# Designing a minibinder for a mycobacterial SnoaL-like protein

The target is a SnoaL-like domain-containing protein from Mycobacterium.

Target sequence: MGRLPVPLPGPVRKAINAVNAGDTRSLLALFTPNTGYVKDWGRKFRGSEAIRSWSNREFIGRHVKLQVATFYLTDEGDTVVIAEVGGFGFKSPCAFTFHVDGELLTNMRTCRY

Starting binder sequence: MFSLADLRSPRTALRYLRVTLRRFRRMRSIPYREQLRFQVVAQELARHYERKGSRAARRIVAEVDRLAEEAHALYIRLERAA

Computed backbone of the complex, before any changes:
Amino acid sequence: MGRLPVPLPGPVRKAINAVNAGDTRSLLALFTPNTGYVKDWGRKFRGSEAIRSWSNREFIGRHVKLQVATFYLTDEGDTVVIAEVGGFGFKSPCAFTFHVDGELLTNMRTCRY
Amino acid sequence: MFSLADLRSPRTALRYLRVTLRRFRRMRSIPYREQLRFQVVAQELARHYERKGSRAARRIVAEVDRLAEEAHALYIRLERAA
């Protein structure tokens, strides 16, 4: 069951907006410098260049669109977003987990499109 | 909403993932909510073990990520075939 509308943490909302706008620069800027990473199905991409390359190949470059169905916060400071991932003729339910540190993300776990 | 709180323990969650994937392989379609539950449990379980940091825990994370990737790929293939 989905429960809304609790405001998404700012960095998470900005990340989702950046992805939906195809805005790689804004997405990368949200990760902590040098230490921020994306984990995609067990593959880890740390630092701006690795994340950019991954995103161009597998994420924003694939024109991924996220429609948030619901989200919740964990006791450990994670934000779990339940979204439909769409683009070019199909949808898939995915869970994204973001770890927020202030106005930045230390990491994002994704599902590949 | 699906989380580890819906399962009694991390070991029960891991068994759920293993058993459920086997079931998914035999299905002609996977209900959206079942796939979503699978992915949420996998993400929560992986984060649980990542925090532990031991070699044994890292092996479990690797298995959970493989199960989640396979379930996702299967779901997409079945949706495209429908």

All structures and outcomes here are computed predictions, not experimental measurements.

## Helix 3 and the target's Trp41

Round 1. Glu69, on the binder's third helix, rests against target Trp41 and forms a salt bridge with target Arg112. What does Glu69Ala do?

Prediction: The edit is predicted to diminish binding, so the starting sequence remains the working design. The variant cannot be placed reliably on the target, which leaves no contacts to explain the loss.

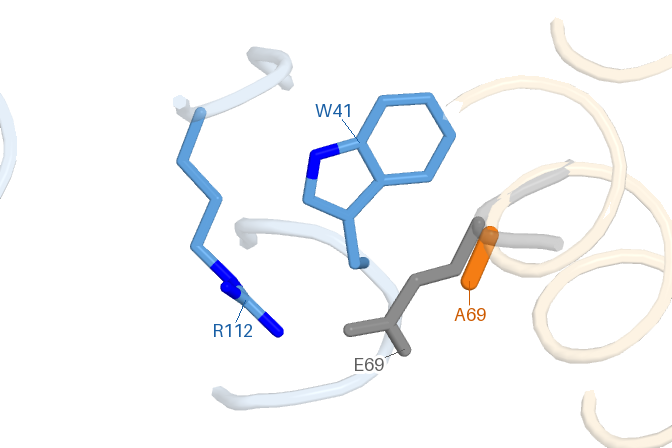
Glu69Ala, with the old side chain in gray, the new one in orange, and target Trp41 and Arg112 in blue. Here and below, any dashes link polar atoms that lie close in one sampled model; some don't hold up in repeat predictions, and the text doesn't count them.

Round 2. The neighboring binder residue, Ala68, also lies against target Trp41. What happens when Ala68Gly removes its methyl group?

Prediction: Predicted binding is greatly improved, and this becomes the working design. Gly68 only grazes Trp41. Elsewhere, binder Glu50 settles against target Arg109, while binder Gln43 loses a hydrogen bond to target Thr97. Glycine usually costs a helix some stability, but here it may give the bulky indole ring room to fit better.

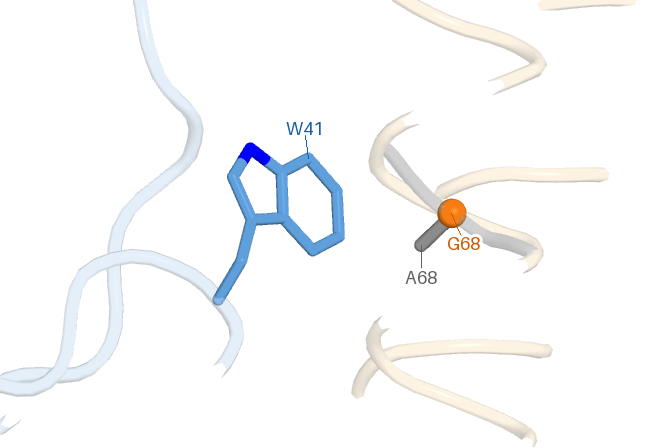
Ala68Gly beside target Trp41.

## Helix 2, the adjoining loop and the target's strands

Round 3. On helix 2, binder Gln43 contacts target Ala95 and hydrogen-bonds to its backbone and to target Arg109. How does Gln43Ala fare together with Gly68Ala, which restores the methyl beside target Trp41?

Prediction: The pair is inferior by the score and is dropped. Ala43 scarcely reaches target Ala95 and Thr97, and Ala68 again presses on Trp41. Undoing the previous gain could account for the decline, so this round says little about Ala43 itself.

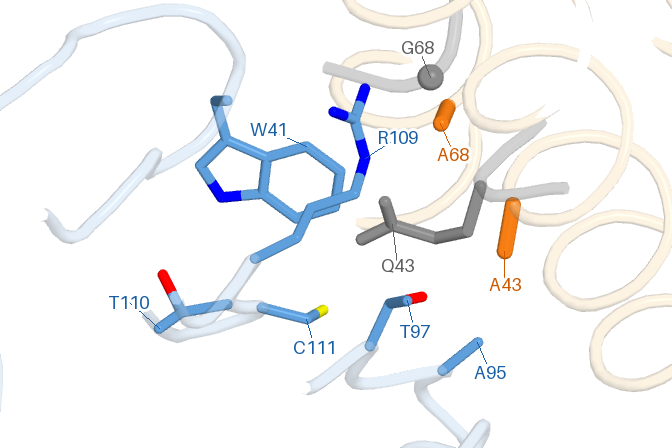
Gln43Ala and Gly68Ala, with target Trp41, Ala95, Thr97 and Arg109.

Round 4. Binder Arg51, in the loop after helix 2, lies against target Glu76 and forms a salt bridge with target Asp78. What follows from Arg51Met?

Prediction: Predicted affinity is lower, and Arg51 stays. Methionine keeps the Glu76 contact but cannot pair with Asp78. The cost may come from leaving a nonpolar side chain against an acidic patch with no compensating charge.

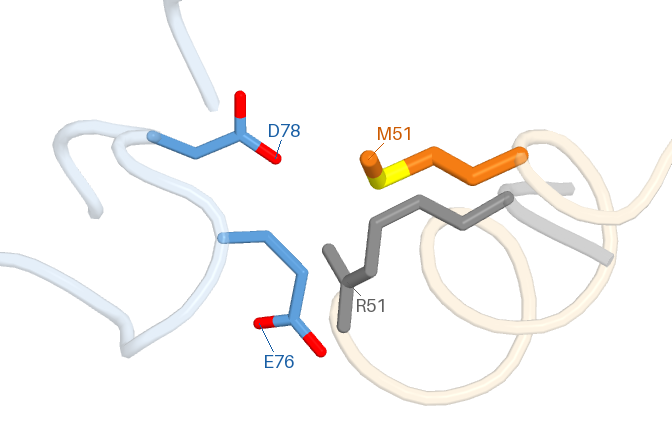
Arg51Met near target Glu76 and Asp78.

Round 5. Val40, on binder helix 2, contacts target Ile82. What is the effect of adding one carbon with Val40Ile?

Prediction: Predicted binding is sharply reduced, so valine is retained. Ile40 still meets Ile82, but binder Gln43 loses its hydrogen bond to target Arg109, and binder Glu50 loses its close packing there. The extra bulk may nudge the helix out of its fit against the strands.

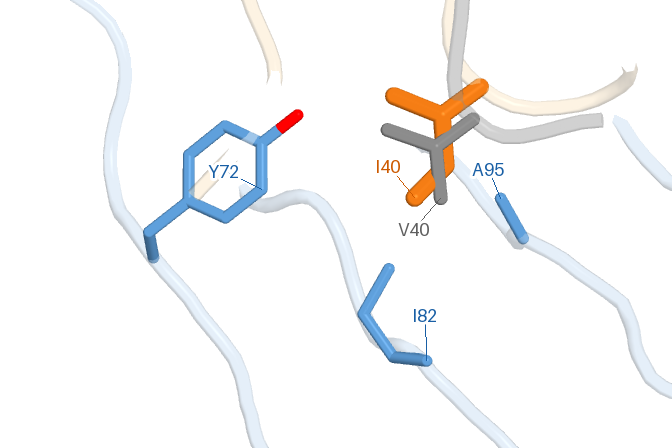
Val40Ile with target Tyr72, Ile82 and Ala95.

Round 6. Binder Gln43 hydrogen-bonds to the target's Ala95 backbone and Arg109. How does the similarly shaped but charged replacement Gln43Glu compare?

Prediction: It is far inferior by the score and is discarded. No dependable binding arrangement emerges. Glutamate lacks glutamine's hydrogen-bond donor and is costly to bury, either of which could matter beside a strand's backbone.

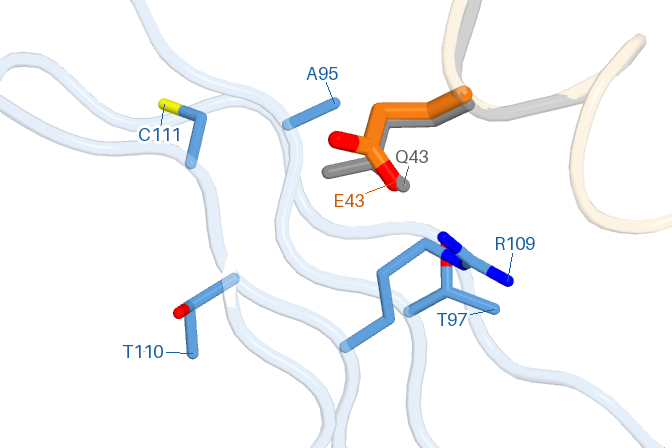
Gln43Glu near target Ala95, Thr97 and Arg109.

## Both helices around Trp41 and the charged rim

Round 7. Binder Gln39, on helix 2, lightly brushes target Trp41, Pro93 and Ala95, while binder Glu69 contacts target Trp41 and Arg112. What do Gln39Tyr and Glu69Trp do together?

Prediction: They are predicted to diminish binding severely, and neither is kept. The binder's position becomes uncertain. Two large rings may crowd the space around Trp41, although their effects cannot be separated.

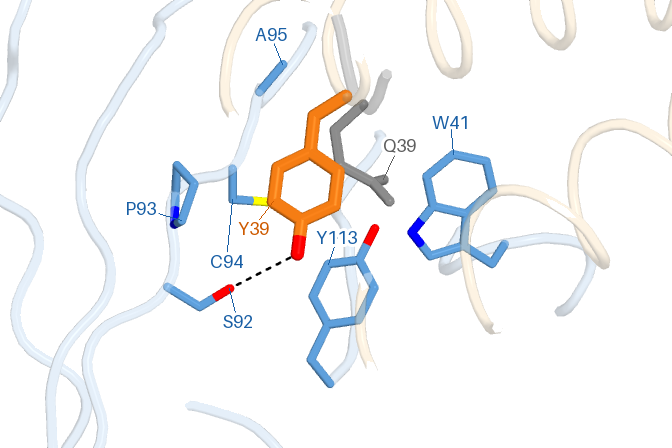
Gln39Tyr among target Trp41, Pro93, Ala95 and Tyr113.

Round 8. At the end of binder helix 2, Glu50 forms salt bridges with target Lys39 and Arg109, and the adjacent Arg51 pairs with target Asp78. What comes of swapping them through Glu50Arg and Arg51Glu?

Prediction: Predicted affinity is much lower, and the working design stands. The modelled complex is too uncertain for its contacts to be read. In the earlier arrangement each new residue would face charges of its own sign, making repulsion a likely cause.

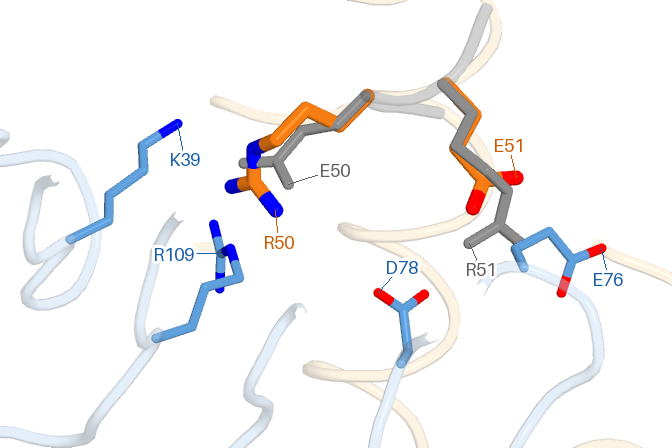
Glu50Arg and Arg51Glu laid onto the earlier design's pose, with target Lys39, Glu76, Asp78 and Arg109.

Round 9. Binder Glu69 still touches target Trp41 and pairs with target Arg112, but its neighbor is now Gly68. What does Glu69Ala do in this setting?

Prediction: The edit is predicted to boost binding and joins the working design. Ala69 keeps the Trp41 contact without the salt bridge. Binder Ala42 now meets Trp41 too, and binder Gln39 hydrogen-bonds to the backbones of target Pro93 and Ala95.

Only Gly68 distinguishes this variant from the one in round 1, so the edit's effect depends on that neighbor. Two small residues together may let both helices settle around the indole.

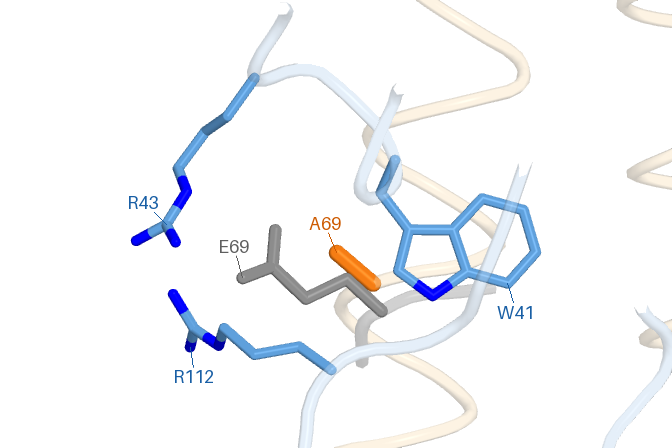
Glu69Ala with target Trp41, Arg43 and Arg112.

## Along the binding face of helix 2

Round 10. Binder Val40 now makes only faint contact with target Tyr72, Ile82 and Ala95. How does Val40Phe fare?

Prediction: Predicted binding is greatly reduced, and Val40 remains. The ring packs against Tyr72 and Ile82, but binder Gln39 and Gln43 lose their hydrogen bonds to the Ala95 backbone, and binder Arg47 loses its bond to target Thr97. As with isoleucine, added bulk here seems to disturb contacts farther along the helix.

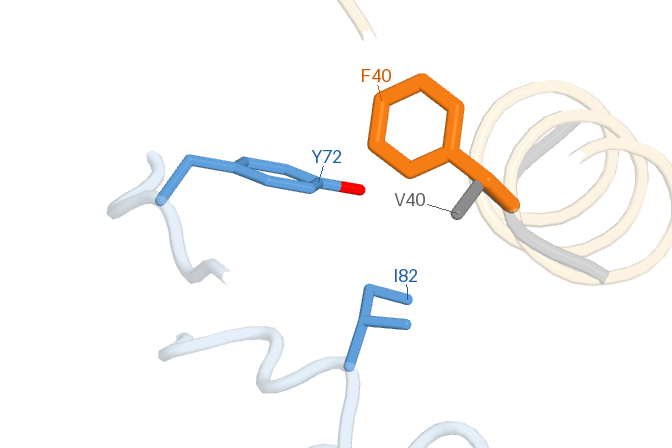
Val40Phe with target Tyr72 and Ile82, the old binder laid onto the new pose.

Round 11. Binder Arg51 still contacts target Glu76 and pairs with target Asp78. What does the shorter, neutral side chain of Arg51Asn bring?

Prediction: Predicted binding is essentially unchanged, and the working design keeps arginine. Asn51 has no lasting target contact, but binder His48 gains a hydrogen bond to Glu76 and binder Glu50 a salt bridge with target Lys44. These may offset the losses, which include hydrogen bonds from binder Gln43 and Arg47. The Asp78 salt bridge therefore appears dispensable here.

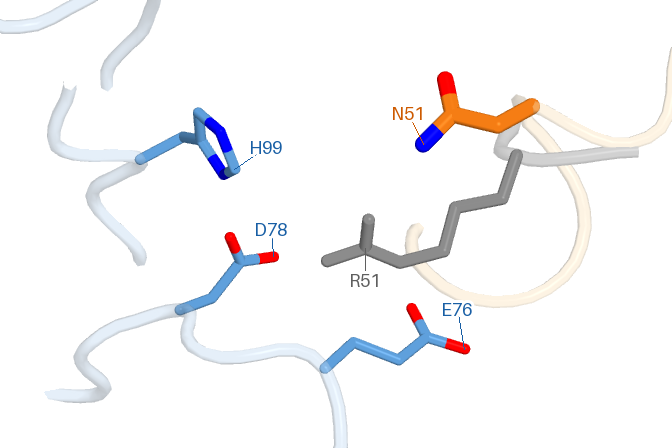
Arg51Asn near target Glu76, Asp78 and His99.

Round 12. Binder Leu36 lies against target Ile82 and Pro93. Binder Gln43 touches target Trp41 and Thr97 and hydrogen-bonds to target Ala95, Arg109 and Thr110. What is the result of Leu36Ile with Gln43Tyr?

Prediction: By the score the combination is far inferior, and it is set aside. It yields no trustworthy placement. Tyrosine may be too large for glutamine's closely surrounded site, though isoleucine's different branching could also contribute.

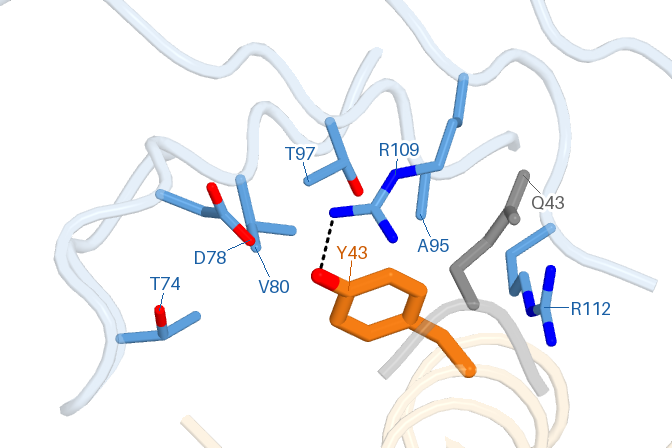
Gln43Tyr with target Val80, Ala95, Thr97 and Arg109.

Round 13. Binder Gln39 hydrogen-bonds to the backbones of target Pro93 and Ala95, and Ile76, on binder helix 3, contacts target Phe90. How do Gln39Ile and Ile76Leu compare with the working design?

Prediction: Predicted affinity is higher, and both edits are carried forward. Ile39 nestles among target Trp41, Cys94, Ala95, Cys111 and Tyr113, while Leu76 makes no consistent contact. Binder Gln35 also gains packing and a backbone hydrogen bond with Tyr113. Filling this largely nonpolar pocket plausibly outweighs the lost hydrogen bonds, but neither edit is tested alone.

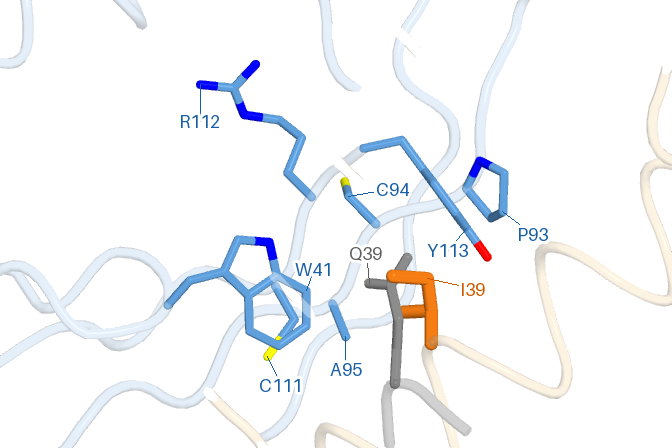
Gln39Ile among target Trp41, Cys94, Ala95, Cys111 and Tyr113.

## The target's Thr97 region and Phe90 loop

Round 14. Arg47, on binder helix 2, lies across target Thr74 and Thr97. Glu79, on binder helix 3, skims the target loop from Phe88 to Phe90. What happens with Arg47Phe and Glu79Asp?

Prediction: The edits are predicted to diminish binding greatly and are not adopted. Phe47 contacts a broad patch including target Asp78, Thr97, His99 and Arg109, and Asp79 meets Phe90. However, the binder shifts, and its Gln35 loses hold of target Tyr113. The new local contacts may come at the expense of the overall fit.

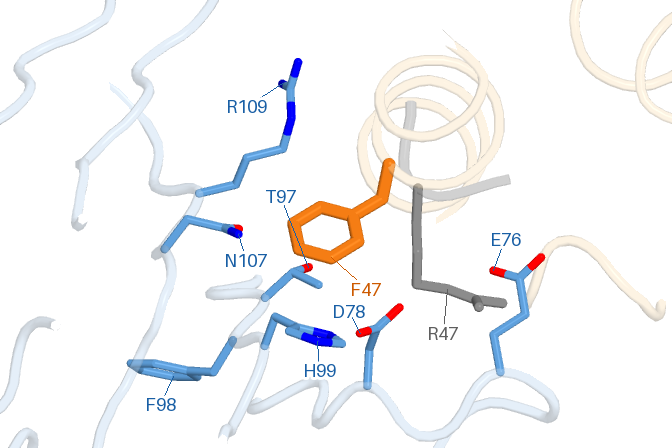
Arg47Phe with target Asp78, Thr97, His99 and Arg109.

Round 15. Leu78, near the end of binder helix 3, only just reaches target Phe90. What does Leu78Ser do?

Prediction: Predicted affinity is far lower, so leucine stays. Ser78 has no stable target contact, and the binder docks differently. Losing so faint a contact hardly explains this. Leucine may instead support the binder's own fold, since serine is more polar and favors helices less.

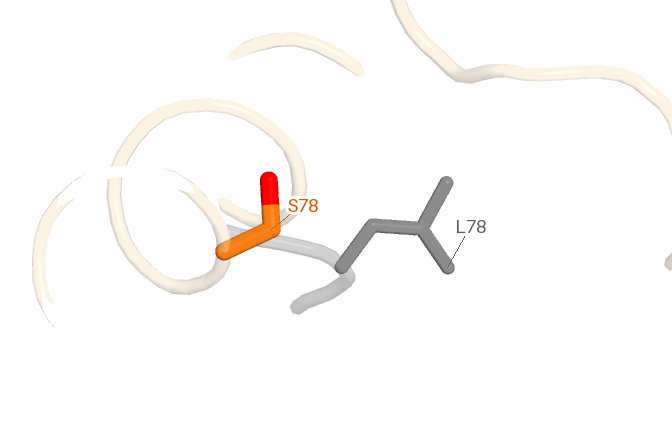
Leu78Ser, with the old binder laid onto the new pose and no target residue close enough to be drawn.

Round 16. Binder Arg47 contacts target Thr74 and Thr97, and Val64, on binder helix 3, grazes target Trp41. What is the effect of Arg47His with Val64Trp?

Prediction: Predicted binding is strongly reduced, and the working design is retained. His47 keeps only the Thr74 contact, while Trp64 lies against target Trp41 and Cys111. Binder Asp65 loses its packing with Trp41, and binder Gln35 its hydrogen bond to target Tyr113. Crowding near Trp41 or the shorter reach of histidine could be responsible.

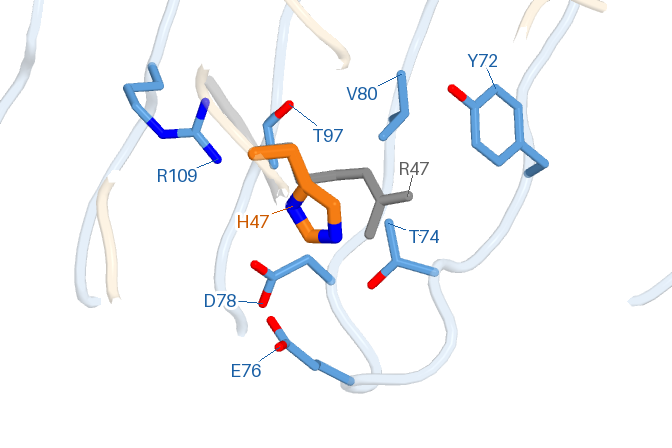
Arg47His near target Thr74, Asp78 and Thr97.

## The flanks near target Arg109 and Tyr72

Round 17. On binder helix 2, Glu34 brushes target Tyr113 and Ala46 contacts target Arg109. How do Glu34Tyr and Ala46Ile fare?

Prediction: The variant is about level by the score, and neither edit is kept. Tyr34 remains marginal, while Ile46 reaches target Trp41 as well as Arg109. Binder Asp65 gains a hydrogen bond to the target's Gly42 backbone but loses its salt bridge with target Lys39. Gains and losses appear to cancel.

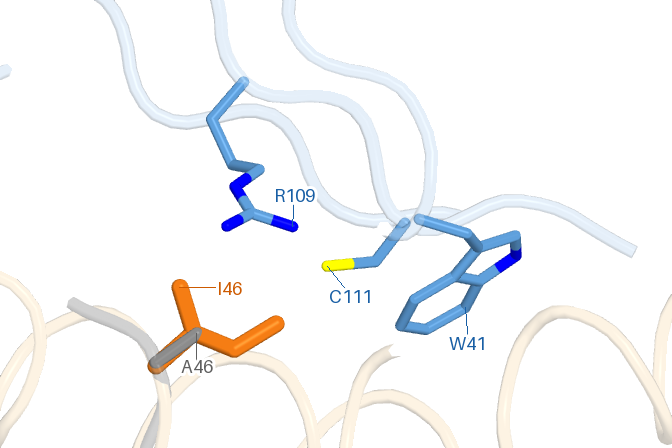
Ala46Ile with target Trp41, Arg109 and Cys111.

Round 18. Glu44, on binder helix 2, hydrogen-bonds to target Tyr72. What follows from Glu44Asn?

Prediction: The result is far inferior by the score, and Glu44 is kept. The binder takes a different position, in which Asn44 touches target Val80 and bonds to Tyr72 through its own backbone. Glutamate's length and charge may help hold the original alignment.

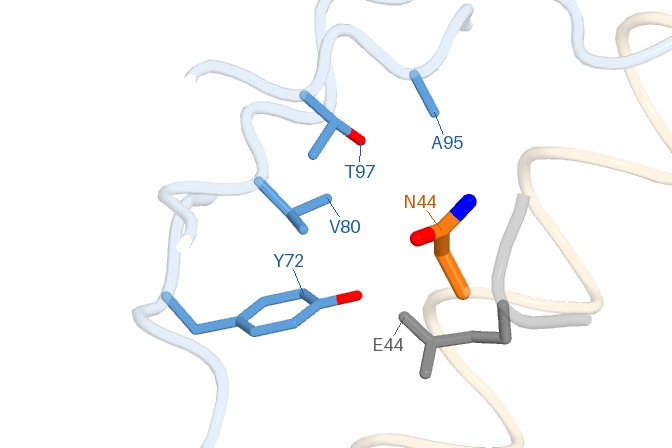
Glu44Asn with target Tyr72, Val80, Ala95 and Thr97.

Round 19. Met1, in the binder's opening loop, rests on target Tyr72, and binder Glu79 skims the target's Phe90 loop. What do Met1Tyr and Glu79Asp do together?

Prediction: Predicted affinity is much lower, and both edits are dropped. The binder sits differently, with Tyr1 against Phe90 and Asp79 making no persistent contact. Losing methionine's contact with Tyr72 may matter, but Glu79Asp also figures in the decline of round 14 and is never tested alone.

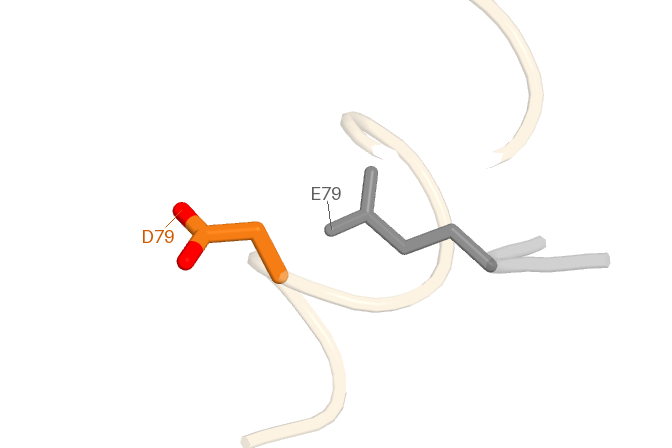
Glu79Asp, with the old binder laid onto the new pose and no target residue near enough to be drawn.

## The whole interface

The best design overall comes from round 13. It carries Gln39Ile, Ala68Gly, Glu69Ala and Ile76Leu, is far superior to the start by the score, and has a confidently modelled interface.

Final binder sequence: MFSLADLRSPRTALRYLRVTLRRFRRMRSIPYREQLRFIVVAQELARHYERKGSRAARRIVAEVDRLGAEAHALYLRLERAA

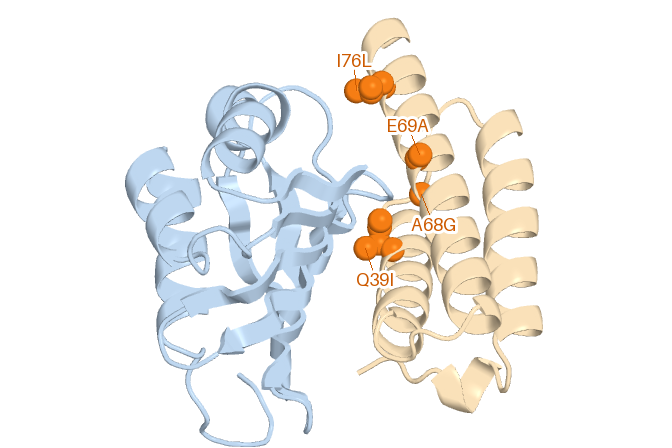
The whole final complex, with the target in pale blue, the binder in pale orange and the side chains that differ from the start as orange spheres.

The predictions favor a binder that lays helix 2 along the target's strands and leaves room for target Trp41. Glycine at binder position 68 gives the clearest gain, and alanine at 69 helps only once that glycine is present. Isoleucine at binder position 39, introduced alongside Leu76, suits the nonpolar pocket between target Trp41 and Tyr113. In the final model, binder Tyr32, Gln35 and Leu36 cover target Pro93, while binder His72 and Tyr75 lie against Tyr113.

Farther along the binder, the predictions favor a compact valine at 40, a neutral, hydrogen-bonding glutamine at 43, and glutamate at 44 to reach target Tyr72. Arginine is the safer choice at 47, although its replacements appear only in paired edits. Acidic residues at 50 and 65 complement target Lys39 and Arg109, and position 51 accepts polar arginine or asparagine.

The predictions disfavor extra bulk at binder position 40, a negative charge at 43, methionine at 51, swapped charges at 50 and 51, and serine in place of Leu78. Paired edits that put large aromatic rings at 39, 43, 47, 64 or 69 also fare poorly. Added contact at one residue seems worthwhile only when the rest of the binder stays seated.